The surface this nanobody covers on its target, an EthD domain-containing protein from Pleosporales, combines a helical stretch, the loop that follows it and part of a strand. It mixes greasy side chains with polar ones. Every structure and binding effect described here comes from computation, and none from measurement.

Target sequence: MTTTPAKPGVIVTVLYKRTPNLHFNLSYYLSHHFPLAKKLWEPHGMTDGYMVVPKPDSEFAYTVTMHWKDIQAWEEATGDQEEMAELTGDVKNFTNEMPVFVVGNVVS

Starting nanobody sequence: DVQLQASGGGSVQAGGSLRLSCVASQNLSNFFSVGWYRQVPGSQRERVALIFVTSKSYAGSVEGRFTISRDNAKNSIYLQMNNLKPEDSAVYYCRAEGLGPYWGQGTQVTVSS

Backbone model:
Amino acid sequence: MTTTPAKPGVIVTVLYKRTPNLHFNLSYYLSHHFPLAKKLWEPHGMTDGYMVVPKPDSEFAYTVTMHWKDIQAWEEATGDQEEMAELTGDVKNFTNEMPVFVVGNVVS
Amino acid sequence: DVQLQASGGGSVQAGGSLRLSCVASQNLSNFFSVGWYRQVPGSQRERVALIFVTSKSYAGSVEGRFTISRDNAKNSIYLQMNNLKPEDSAVYYCRAEGLGPYWGQGTQVTVSS
């Protein structure tokens, strides 16, 4: 018997560009930031998250793909001012590169 | 270096409206959040309205009366303030948060009875 996770309504992709002076502490991200994001966002409806290291020729050094139940779940999570301040305030602890967020409805 | 230029303040009677604008020197996608704070003399700056990535949030005292928006093509953030009350009188500051905070110069809003 196979089980299939529910199809997400929204996928959020976080992109860290490969720049000449990039500092990115992956160990800190995996041990602190990612668990923090899961702790704060899973109760609002984040269903999966994947930290990805693209191939070396990619313009992105790291990406994170997050599955969300729907747009309301994403908006509820990112509308919590205290939680978002905690998450965004932690970014300087692992990188000097601002991420880009791509938020999209799943259409297939 | 990030520069934020706020404008649109002024004097208005209670019940009136004002629209604040803030122009950033960089693409707004370079920030986790953008928004507005306000301050009366002798008090700390208080949050008024923020956009975190795609989501808007408001202080309870302004919800339903103020609307924050952004125009990425113009690198601009706006605050539409409707049904203004004397307690809304303050210096309003725009703020962008990347890896650290950036503040605009304030713009005075004065609401008379």
């Amino acid at each position: 018997m196979t089980t299939t996770p529910a199809k997400p309504g929204v996928i959020v992709t976080v992109l860290y560009k490969r720049t000449p002076n990039l500092h990115f502490n992956l160990s800190y991200y995996l041990s602190h930031h990612f668990p923090l994001a899961k702790k704060l966002w899973e109760p609002h409806g984040m269903t999966d998250g994947y930290m990805v290291v693209p191939k070396p020729d990619s313009e992105f050094a790291y990406t994170v793909t997050m599955h969300w139940k729907d747009i309301q779940a994403w908006e509820e999570a990112t509308g919590d001012q205290e939680e978002m301040a905690e998450l965004t305030g932690d970014v300087k602890n692992f990188t000097n590169e601002m991420p880009v967020f791509v938020v999209g409805n799943v259409v297939s | 270096d990030v520069q934020l230029q706020a404008s649109g303040g002024g004097s208005v009677q209670a019940g009136g409206s004002l629209r604040l604008s803030c122009v950033a020197s960089q693409n707004l996608s370079n920030f986790f959040s953008v928004g507005w704070y306000r301050q009366v003399p002798g008090s700390q700056r208080e949050r008024v309205a923020l956009i975190f990535v795609t989501s808007k949030s408001y202080a309870g005292s302004v919800e339903g009366r103020f609307t924050i928006s952004r125009d990425n093509a113009k690198n601009s953030i706006y605050l539409q303030m409707n049904n203004l009350k004397p307690e809304d009188s303050a210096v309003y500051y725009c703020r962008a948060e990347g890896l650290g905070p950036y503040w605009g110069q304030g713009t005075q809003v004065t609401v008379s009875s």

Numbering runs sequentially along each chain rather than following an antibody scheme, and all mutations are in the binder. At the outset, its CDR2 lies against the target's Trp74, Thr78, Gln81, Met84 and Phe101, while CDR1 and CDR3 meet around the target's Val91 and Met98.

## Design 1: p.Phe52Lys/p.Gly98Pro

The binder's Phe52, in CDR2, rests against the target's Gln81 and Met84, and its Gly98, in CDR3, grazes the target's Met98. After both mutations, the binder is predicted to hold on far more loosely than the starting design does. No reliable binding arrangement emerges. Lysine may put a charge where a nonpolar ring is needed, or proline may distort CDR3.

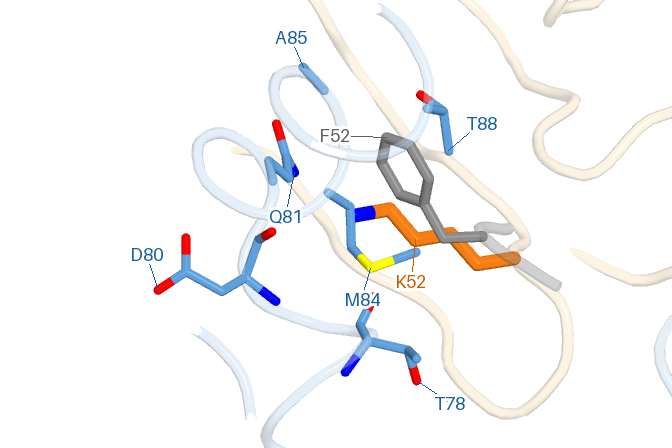
The p.Phe52Lys variant overlaid on the earlier pose near target Gln81 and Met84, with the old side chain gray, the new one orange and target residues blue. Dashes in these pictures mark polar contacts in a single prediction; the text goes by what most predictions agree on, which may be fewer bonds.

## Design 2: p.Leu50Thr

Leu50, in the binder's CDR2, leans on the target's Gln81. This variant is expected to bind about as well as the starting design, which stays in place. Thr50 forms a hydrogen bond to Gln81, but the binder's framework Arg47 loses its own, so the changes may cancel.

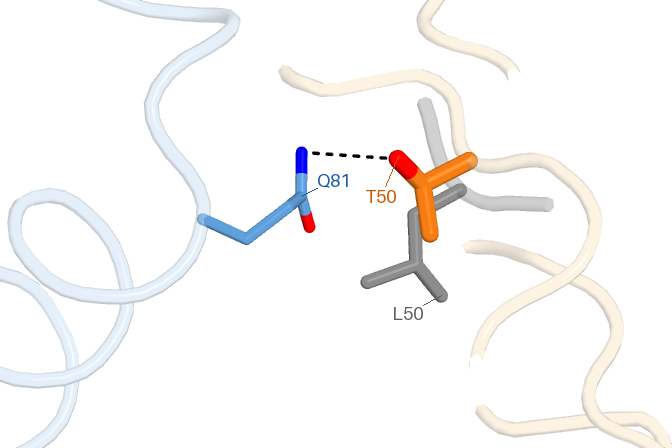
p.Leu50Thr beside target Gln81.

## Design 3: p.Ser57Val/p.Gly98Asn

The binder's Ser57, in CDR2, hydrogen-bonds to target Gln81, while Gly98 skims target Met98. In the model, this pair seems strongly unfavorable to binding. Val57 touches target Gly79 and Gln81 but has no hydroxyl to bond with. Asn98 settles against Met98 as the binder's Leu99 loses it and Phe32 loses target Phe101, suggesting that the new contact displaces useful ones.

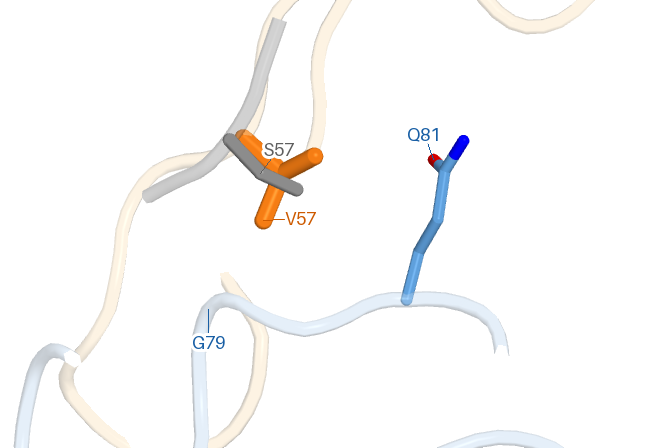
p.Ser57Val beside target Gly79 and Gln81.

## Design 4: p.Phe52Leu/p.Ser55Ile

Both sites are in CDR2, where Phe52 meets target Gln81 and Met84 and Ser55 hydrogen-bonds to target Thr78. With these mutations, the predicted grip is far looser, and the binder's placement becomes uncertain. Losing either the flat ring or the hydroxyl could be responsible.

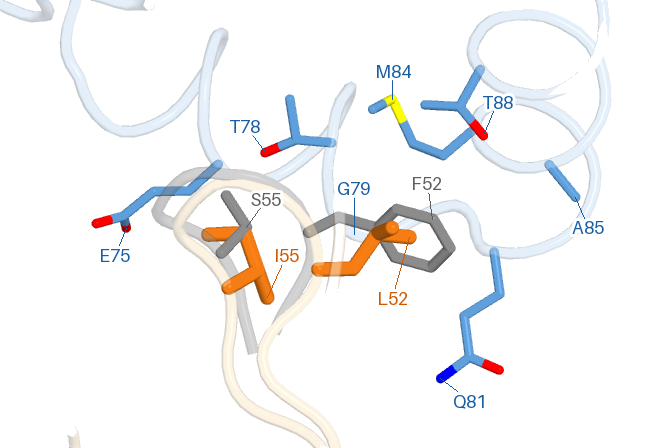
p.Phe52Leu/p.Ser55Ile near target Thr78, Gln81 and Met84.

## Design 5: p.Phe52Ser/p.Leu99Ile

Here Phe52 gives up its ring beside target Met84, and CDR3's Leu99, nestled against target Val91, Asn96 and Met98, changes shape. The variant is predicted to be much less able to bind, and no trustworthy complex results. Serine probably leaves a gap, and isoleucine's branch near the backbone may fit poorly too.

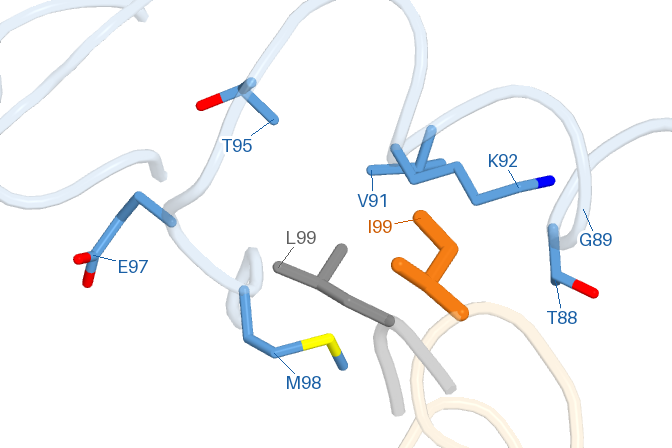
The p.Leu99Ile variant overlaid on the earlier pose near target Val91 and Met98.

## Design 6: p.Val53Ala/p.Thr54Asn

In CDR2, Val53 sits against target Trp74 and Phe101, and Thr54 hydrogen-bonds to Trp74. The pair appears unfavorable to modelled binding. Ala53 only brushes those rings and target Val103, Asn54 makes no lasting contact, and the binder's Ser55 no longer presses against target Thr78. The loop likely needs both the nonpolar bulk and the bond.

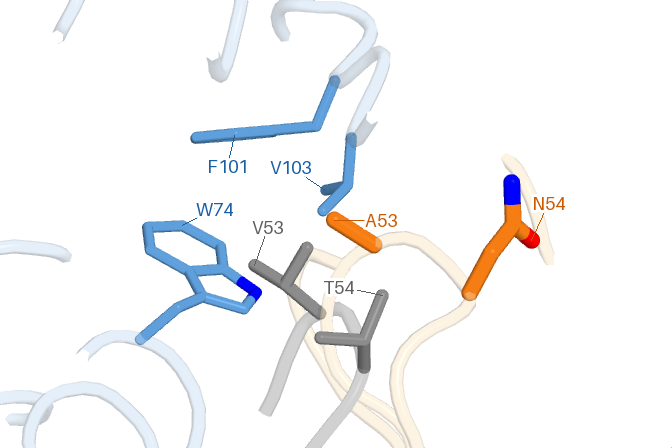
p.Val53Ala/p.Thr54Asn near target Trp74, Phe101 and Val103.

## Design 7: p.Phe32Lys/p.Leu50Tyr

The binder's Phe32, in CDR1, covers target Thr88, Val91, Met98, Pro99 and Phe101, while Leu50 touches target Gln81. After these mutations, the binder is expected to hold on far more loosely, and the model cannot place it with confidence. A charge on this largely hydrophobic patch is a plausible cause, though Tyr50 may also be too bulky.

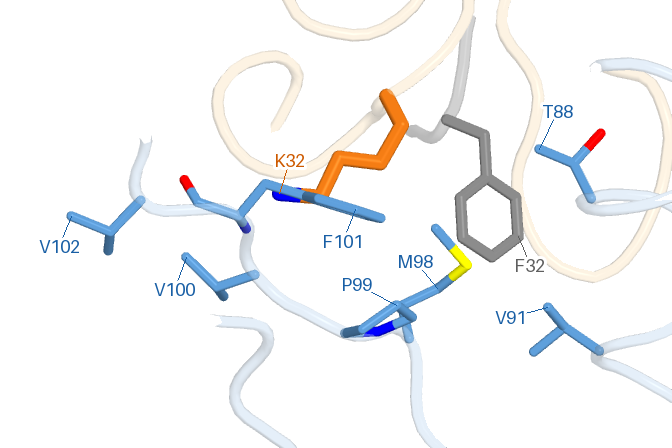
The p.Phe32Lys variant overlaid on the earlier pose near target Val91, Met98 and Phe101.

## Design 8: p.Ser55Thr/p.Ser57Thr

These CDR2 serines hydrogen-bond to target Thr78 and Gln81, respectively. The variant is predicted to be better able to bind, and it becomes the best design so far. Thr55 keeps the bond to Thr78 and adds contact with target Glu75. Thr57 rests on target Gly79, without the Gln81 bond. Threonine adds a methyl group while retaining a hydroxyl, which may give a snugger fit, though either mutation could supply the gain.

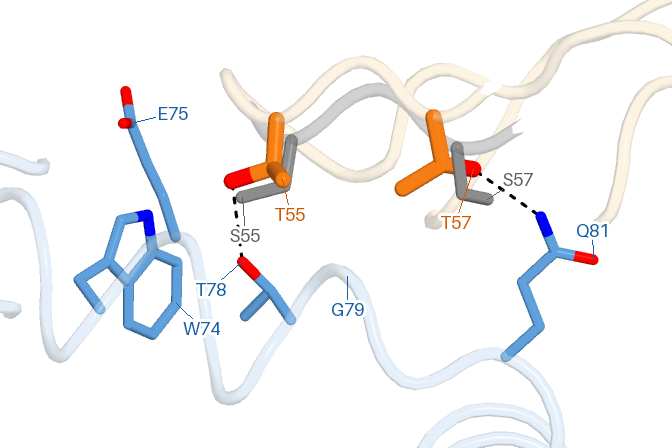
p.Ser55Thr/p.Ser57Thr near target Glu75, Thr78, Gly79 and Gln81.

## Design 9: p.Gly98Tyr

The binder's Gly98 makes only glancing contact with target Met98. Placed in the best design so far, tyrosine seems strongly unfavorable to predicted binding. Yet Tyr98 lies against Met98 and hydrogen-bonds to target Glu97, and the binder's Leu99 now reaches target Lys92. These contacts do not explain the loss. Perhaps CDR3 needs a backbone shape that glycine adopts most easily.

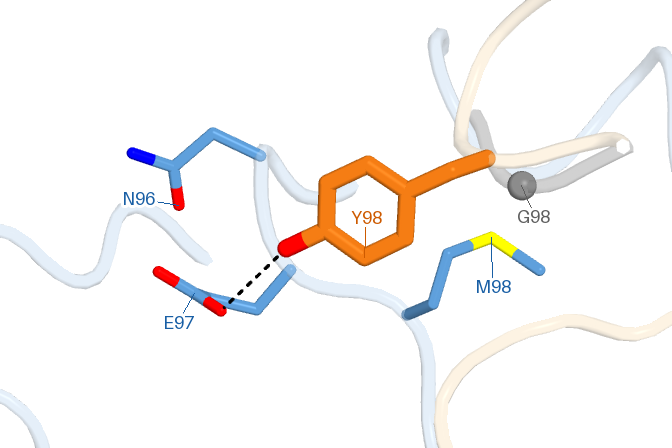
p.Gly98Tyr beside target Glu97 and Met98.

## Design 10: p.Phe32His/p.Leu50Phe

Phe32 spans the target's hydrophobic patch, while Leu50 now scarcely reaches target Gln81. With both replaced, the computed hold is far looser than that of the best design so far. His32 keeps target Thr88, Met98 and Phe101 but loses Val91 and Pro99, and Phe50 finds no stable partner. The binder's Phe52 gains target Phe101 as Val53 loses target Trp74. The smaller, more polar histidine may cover the patch poorly, or Phe50 may disturb CDR2.

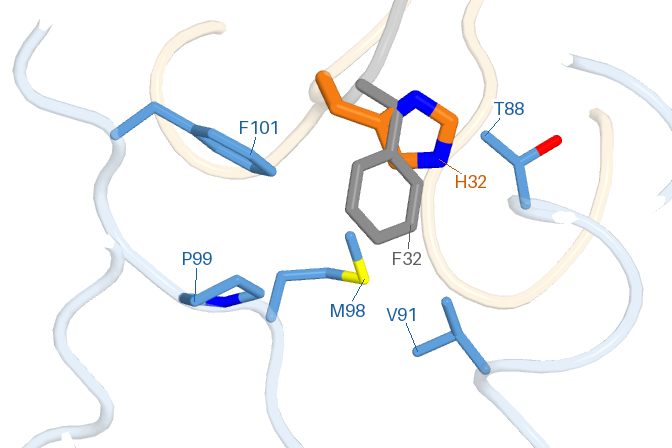
p.Phe32His near target Thr88, Val91, Met98, Pro99 and Phe101.

## Design 11: p.Thr57Asp/p.Gly98Ser

The binder's Thr57 rests on target Gly79, and Gly98 lightly touches target Met98. This variant is expected to be far less able to bind, and it yields no dependable docking position. Aspartate's charge may be unwelcome so close to the helix, and losing the glycine may add to the cost.

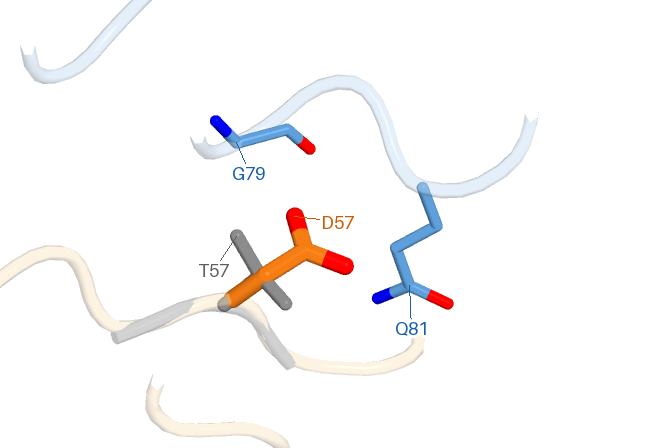
The p.Thr57Asp variant overlaid on the earlier pose near target Gly79 and Gln81.

## Design 12: p.Val53His/p.Gly98Ser

Val53 tucks against target Trp74 and Phe101, with Gly98 again at the edge of target Met98. The combination seems very unfavorable to modelled binding, leaving the complex ill-defined. Histidine may be too large and polar for valine's niche, but its effect cannot be separated from the serine's.

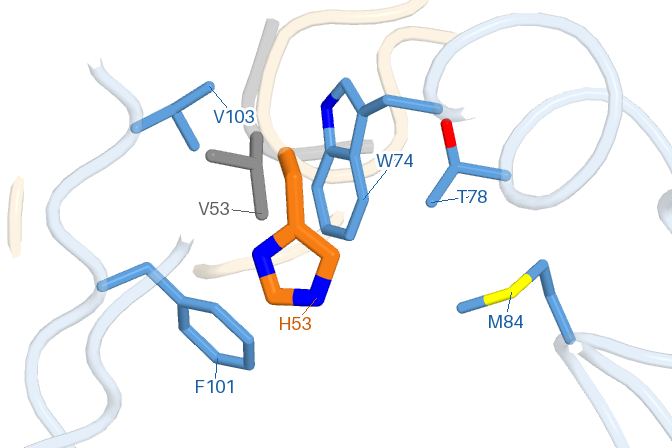
The p.Val53His variant overlaid on the earlier pose near target Trp74 and Phe101.

## Design 13: p.Phe32Tyr

This mutation adds a hydroxyl to the CDR1 ring covering target Thr88, Val91, Met98, Pro99 and Phe101. Afterward, the binder is predicted to hold on more loosely than the best design so far. Tyr32 loses Met98, keeps the rest and gains no hydrogen bond. An unpartnered hydroxyl probably suits this greasy surface poorly.

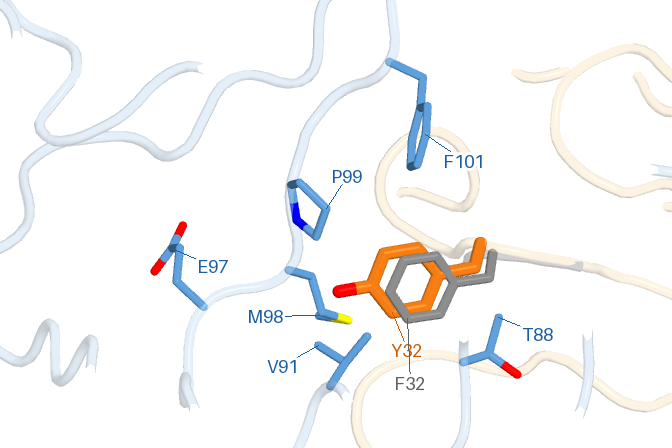
p.Phe32Tyr near target Val91, Met98, Pro99 and Phe101.

## Design 14: p.Phe52Tyr/p.Leu99Tyr

The binder's Phe52 contacts target Met84, and its Leu99 fits against target Val91, Asn96 and Met98. The double tyrosine variant is predicted to be much less able to bind, and no convincing arrangement appears. Extra size and polarity could crowd either site.

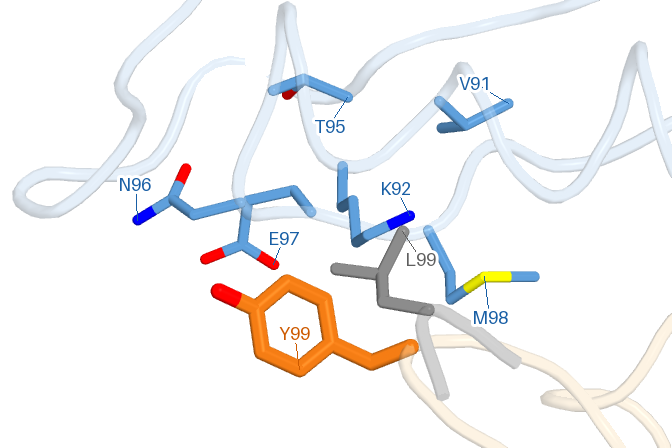
The p.Leu99Tyr variant overlaid on the earlier pose near target Val91, Asn96 and Met98.

## Design 15: p.Phe32Trp/p.Pro101Glu

Phe32 lies across the hydrophobic patch, whereas the binder's Pro101, in CDR3, has no consistent contact with the target. Together, the mutations seem favorable to predicted binding, and both join the threonines in the best design so far. Trp32 holds target Thr88, Val91, Met98 and Pro99 but lets go of Phe101, and the binder's Glu101 stays clear of the target. Tryptophan's broader ring may cover the patch better, though an indirect effect of the glutamate is also possible.

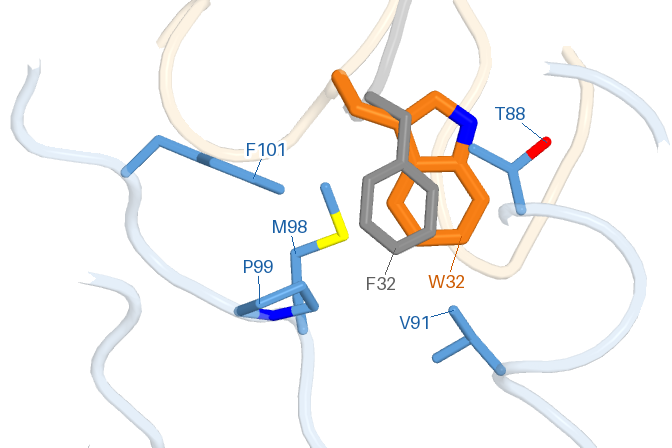
p.Phe32Trp near target Thr88, Val91, Met98 and Pro99.

## Design 16: p.Thr54Phe/p.Thr55Arg

The binder's Thr54 hydrogen-bonds to target Trp74 and touches Val103, while Thr55 bonds to target Thr78 and touches Glu75. After these mutations, the expected hold is far looser. Phe54 lies against target Trp74 and Phe101, and Arg55 bonds to the backbone of Glu75, but both original hydrogen bonds vanish. Neighboring contacts shuffle too, with the binder's Val53 losing Trp74 and Phe52 trading Thr78 for target Gln81 and Ala85. The larger side chains probably unseat CDR2.

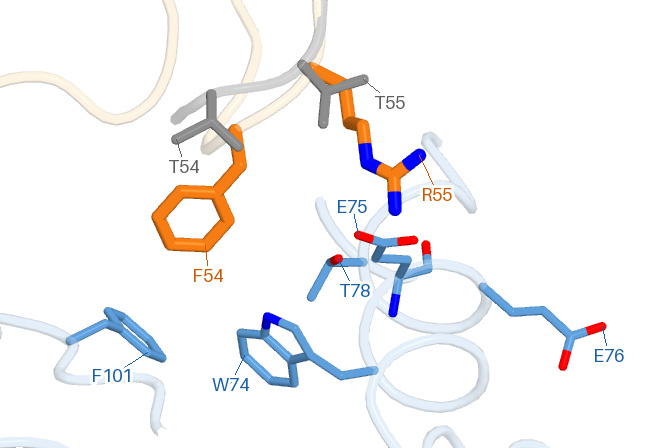
p.Thr54Phe/p.Thr55Arg near target Trp74, Glu75 and Thr78, with the old binder overlaid on the new pose.

## Design 17: p.Leu50Thr

In the best design so far, Leu50 no longer makes lasting contact with the target. The threonine variant is predicted to be better able to bind, and it is carried forward. Thr50 only grazes target Gln81, so contacts offer little explanation. The same mutation made little difference in design 2, suggesting that its value depends on the surrounding residues.

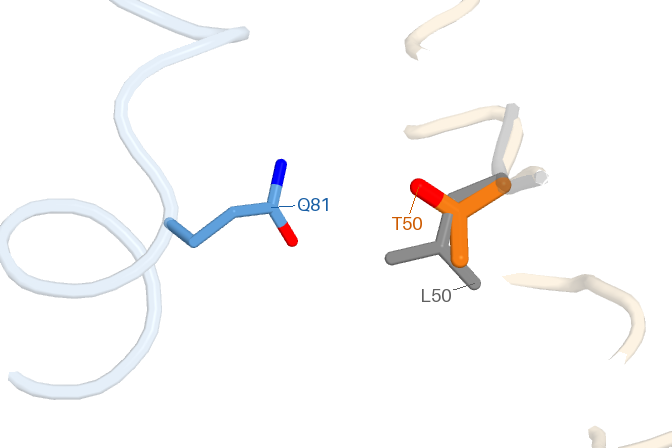
p.Leu50Thr beside target Gln81.

## Design 18: p.Asn30Ser/p.Thr54Val

Asn30, in CDR1, brushes target Met98, and Thr54 bonds to target Trp74 while touching Val103. This pair seems unfavorable to computed binding. Ser30 brushes Met98 as before. Val54 keeps Val103 but loses the hydrogen bond, and the binder's Val53 slips off Trp74. Since valine resembles threonine in shape, the missing hydroxyl is the likelier cause, though it is not tested alone.

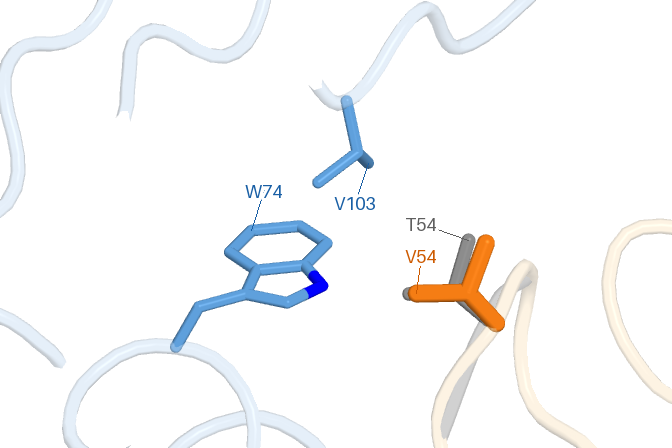
p.Thr54Val beside target Trp74 and Val103.

## Design 19: p.Thr55Ser/p.Gly98Ser

The binder's Thr55 touches target Glu75 and Thr78 and bonds to the latter, while Gly98 skims target Met98. After both mutations, the binder is predicted to hold on more loosely than the best design so far. Ser55 keeps the bond and the Glu75 contact but fits less closely against Thr78. Ser98 meets Met98, and the binder's Phe52 gains target Phe101. Those additions apparently cannot offset losing the methyl group, the glycine or both.

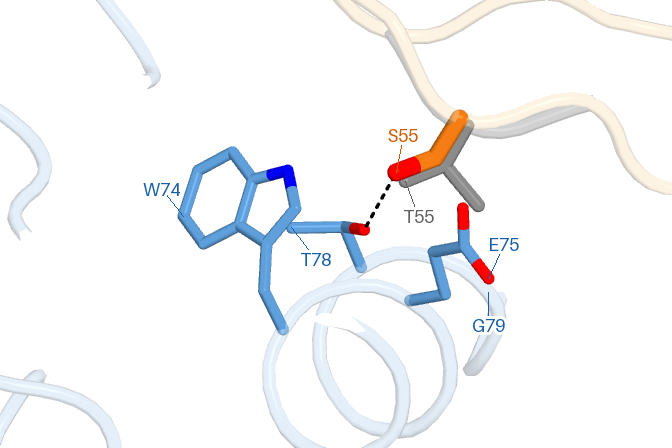
p.Thr55Ser near target Glu75 and Thr78.

## What this target wants from a binder

The best design overall is design 17, carrying p.Phe32Trp/p.Leu50Thr/p.Ser55Thr/p.Ser57Thr/p.Pro101Glu. Its interface is confidently modelled, and it is predicted to bind far better than the starting nanobody.

Final sequence: DVQLQASGGGSVQAGGSLRLSCVASQNLSNFWSVGWYRQVPGSQRERVATIFVTTKTYAGSVEGRFTISRDNAKNSIYLQMNNLKPEDSAVYYCRAEGLGEYWGQGTQVTVSS

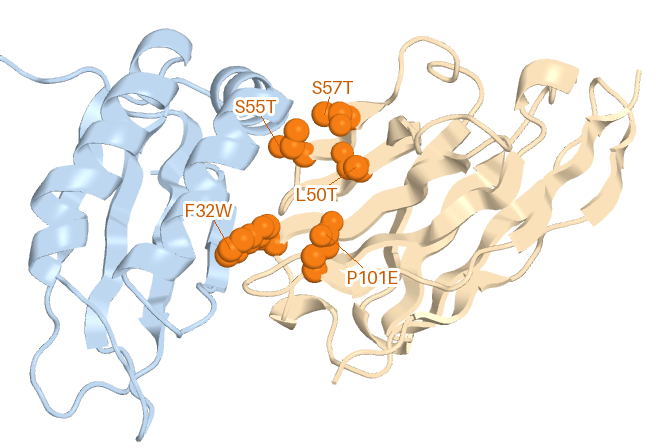
The whole final complex, with the target pale blue, the binder pale orange and side chains that differ from the start as orange spheres.

The predictions favor hydrophobic side chains over the target's Val91, Met98 and Pro99, with a broad aromatic ring at binder position 32 and leucine beside it at 99. In CDR2, they favor Phe52 against target Thr78, Met84 and Thr88, and compact Val53 against target Trp74 and Phe101.

Along the helix, small hydroxyl-bearing residues do best. In the final model, binder threonines 54, 55 and 57 hydrogen-bond to target Trp74, Thr78 and Gln81, respectively. Threonine also suits position 50 in this setting, despite making little contact.

The predictions argue against charged or polar groups at the hydrophobic positions, bulky replacements for the threonines, and any of the tested substitutes for the binder's Gly98. Many of these lessons rest on paired mutations and so remain tentative. The glycine's case includes a single mutation, in which added contacts come with much weaker predicted binding.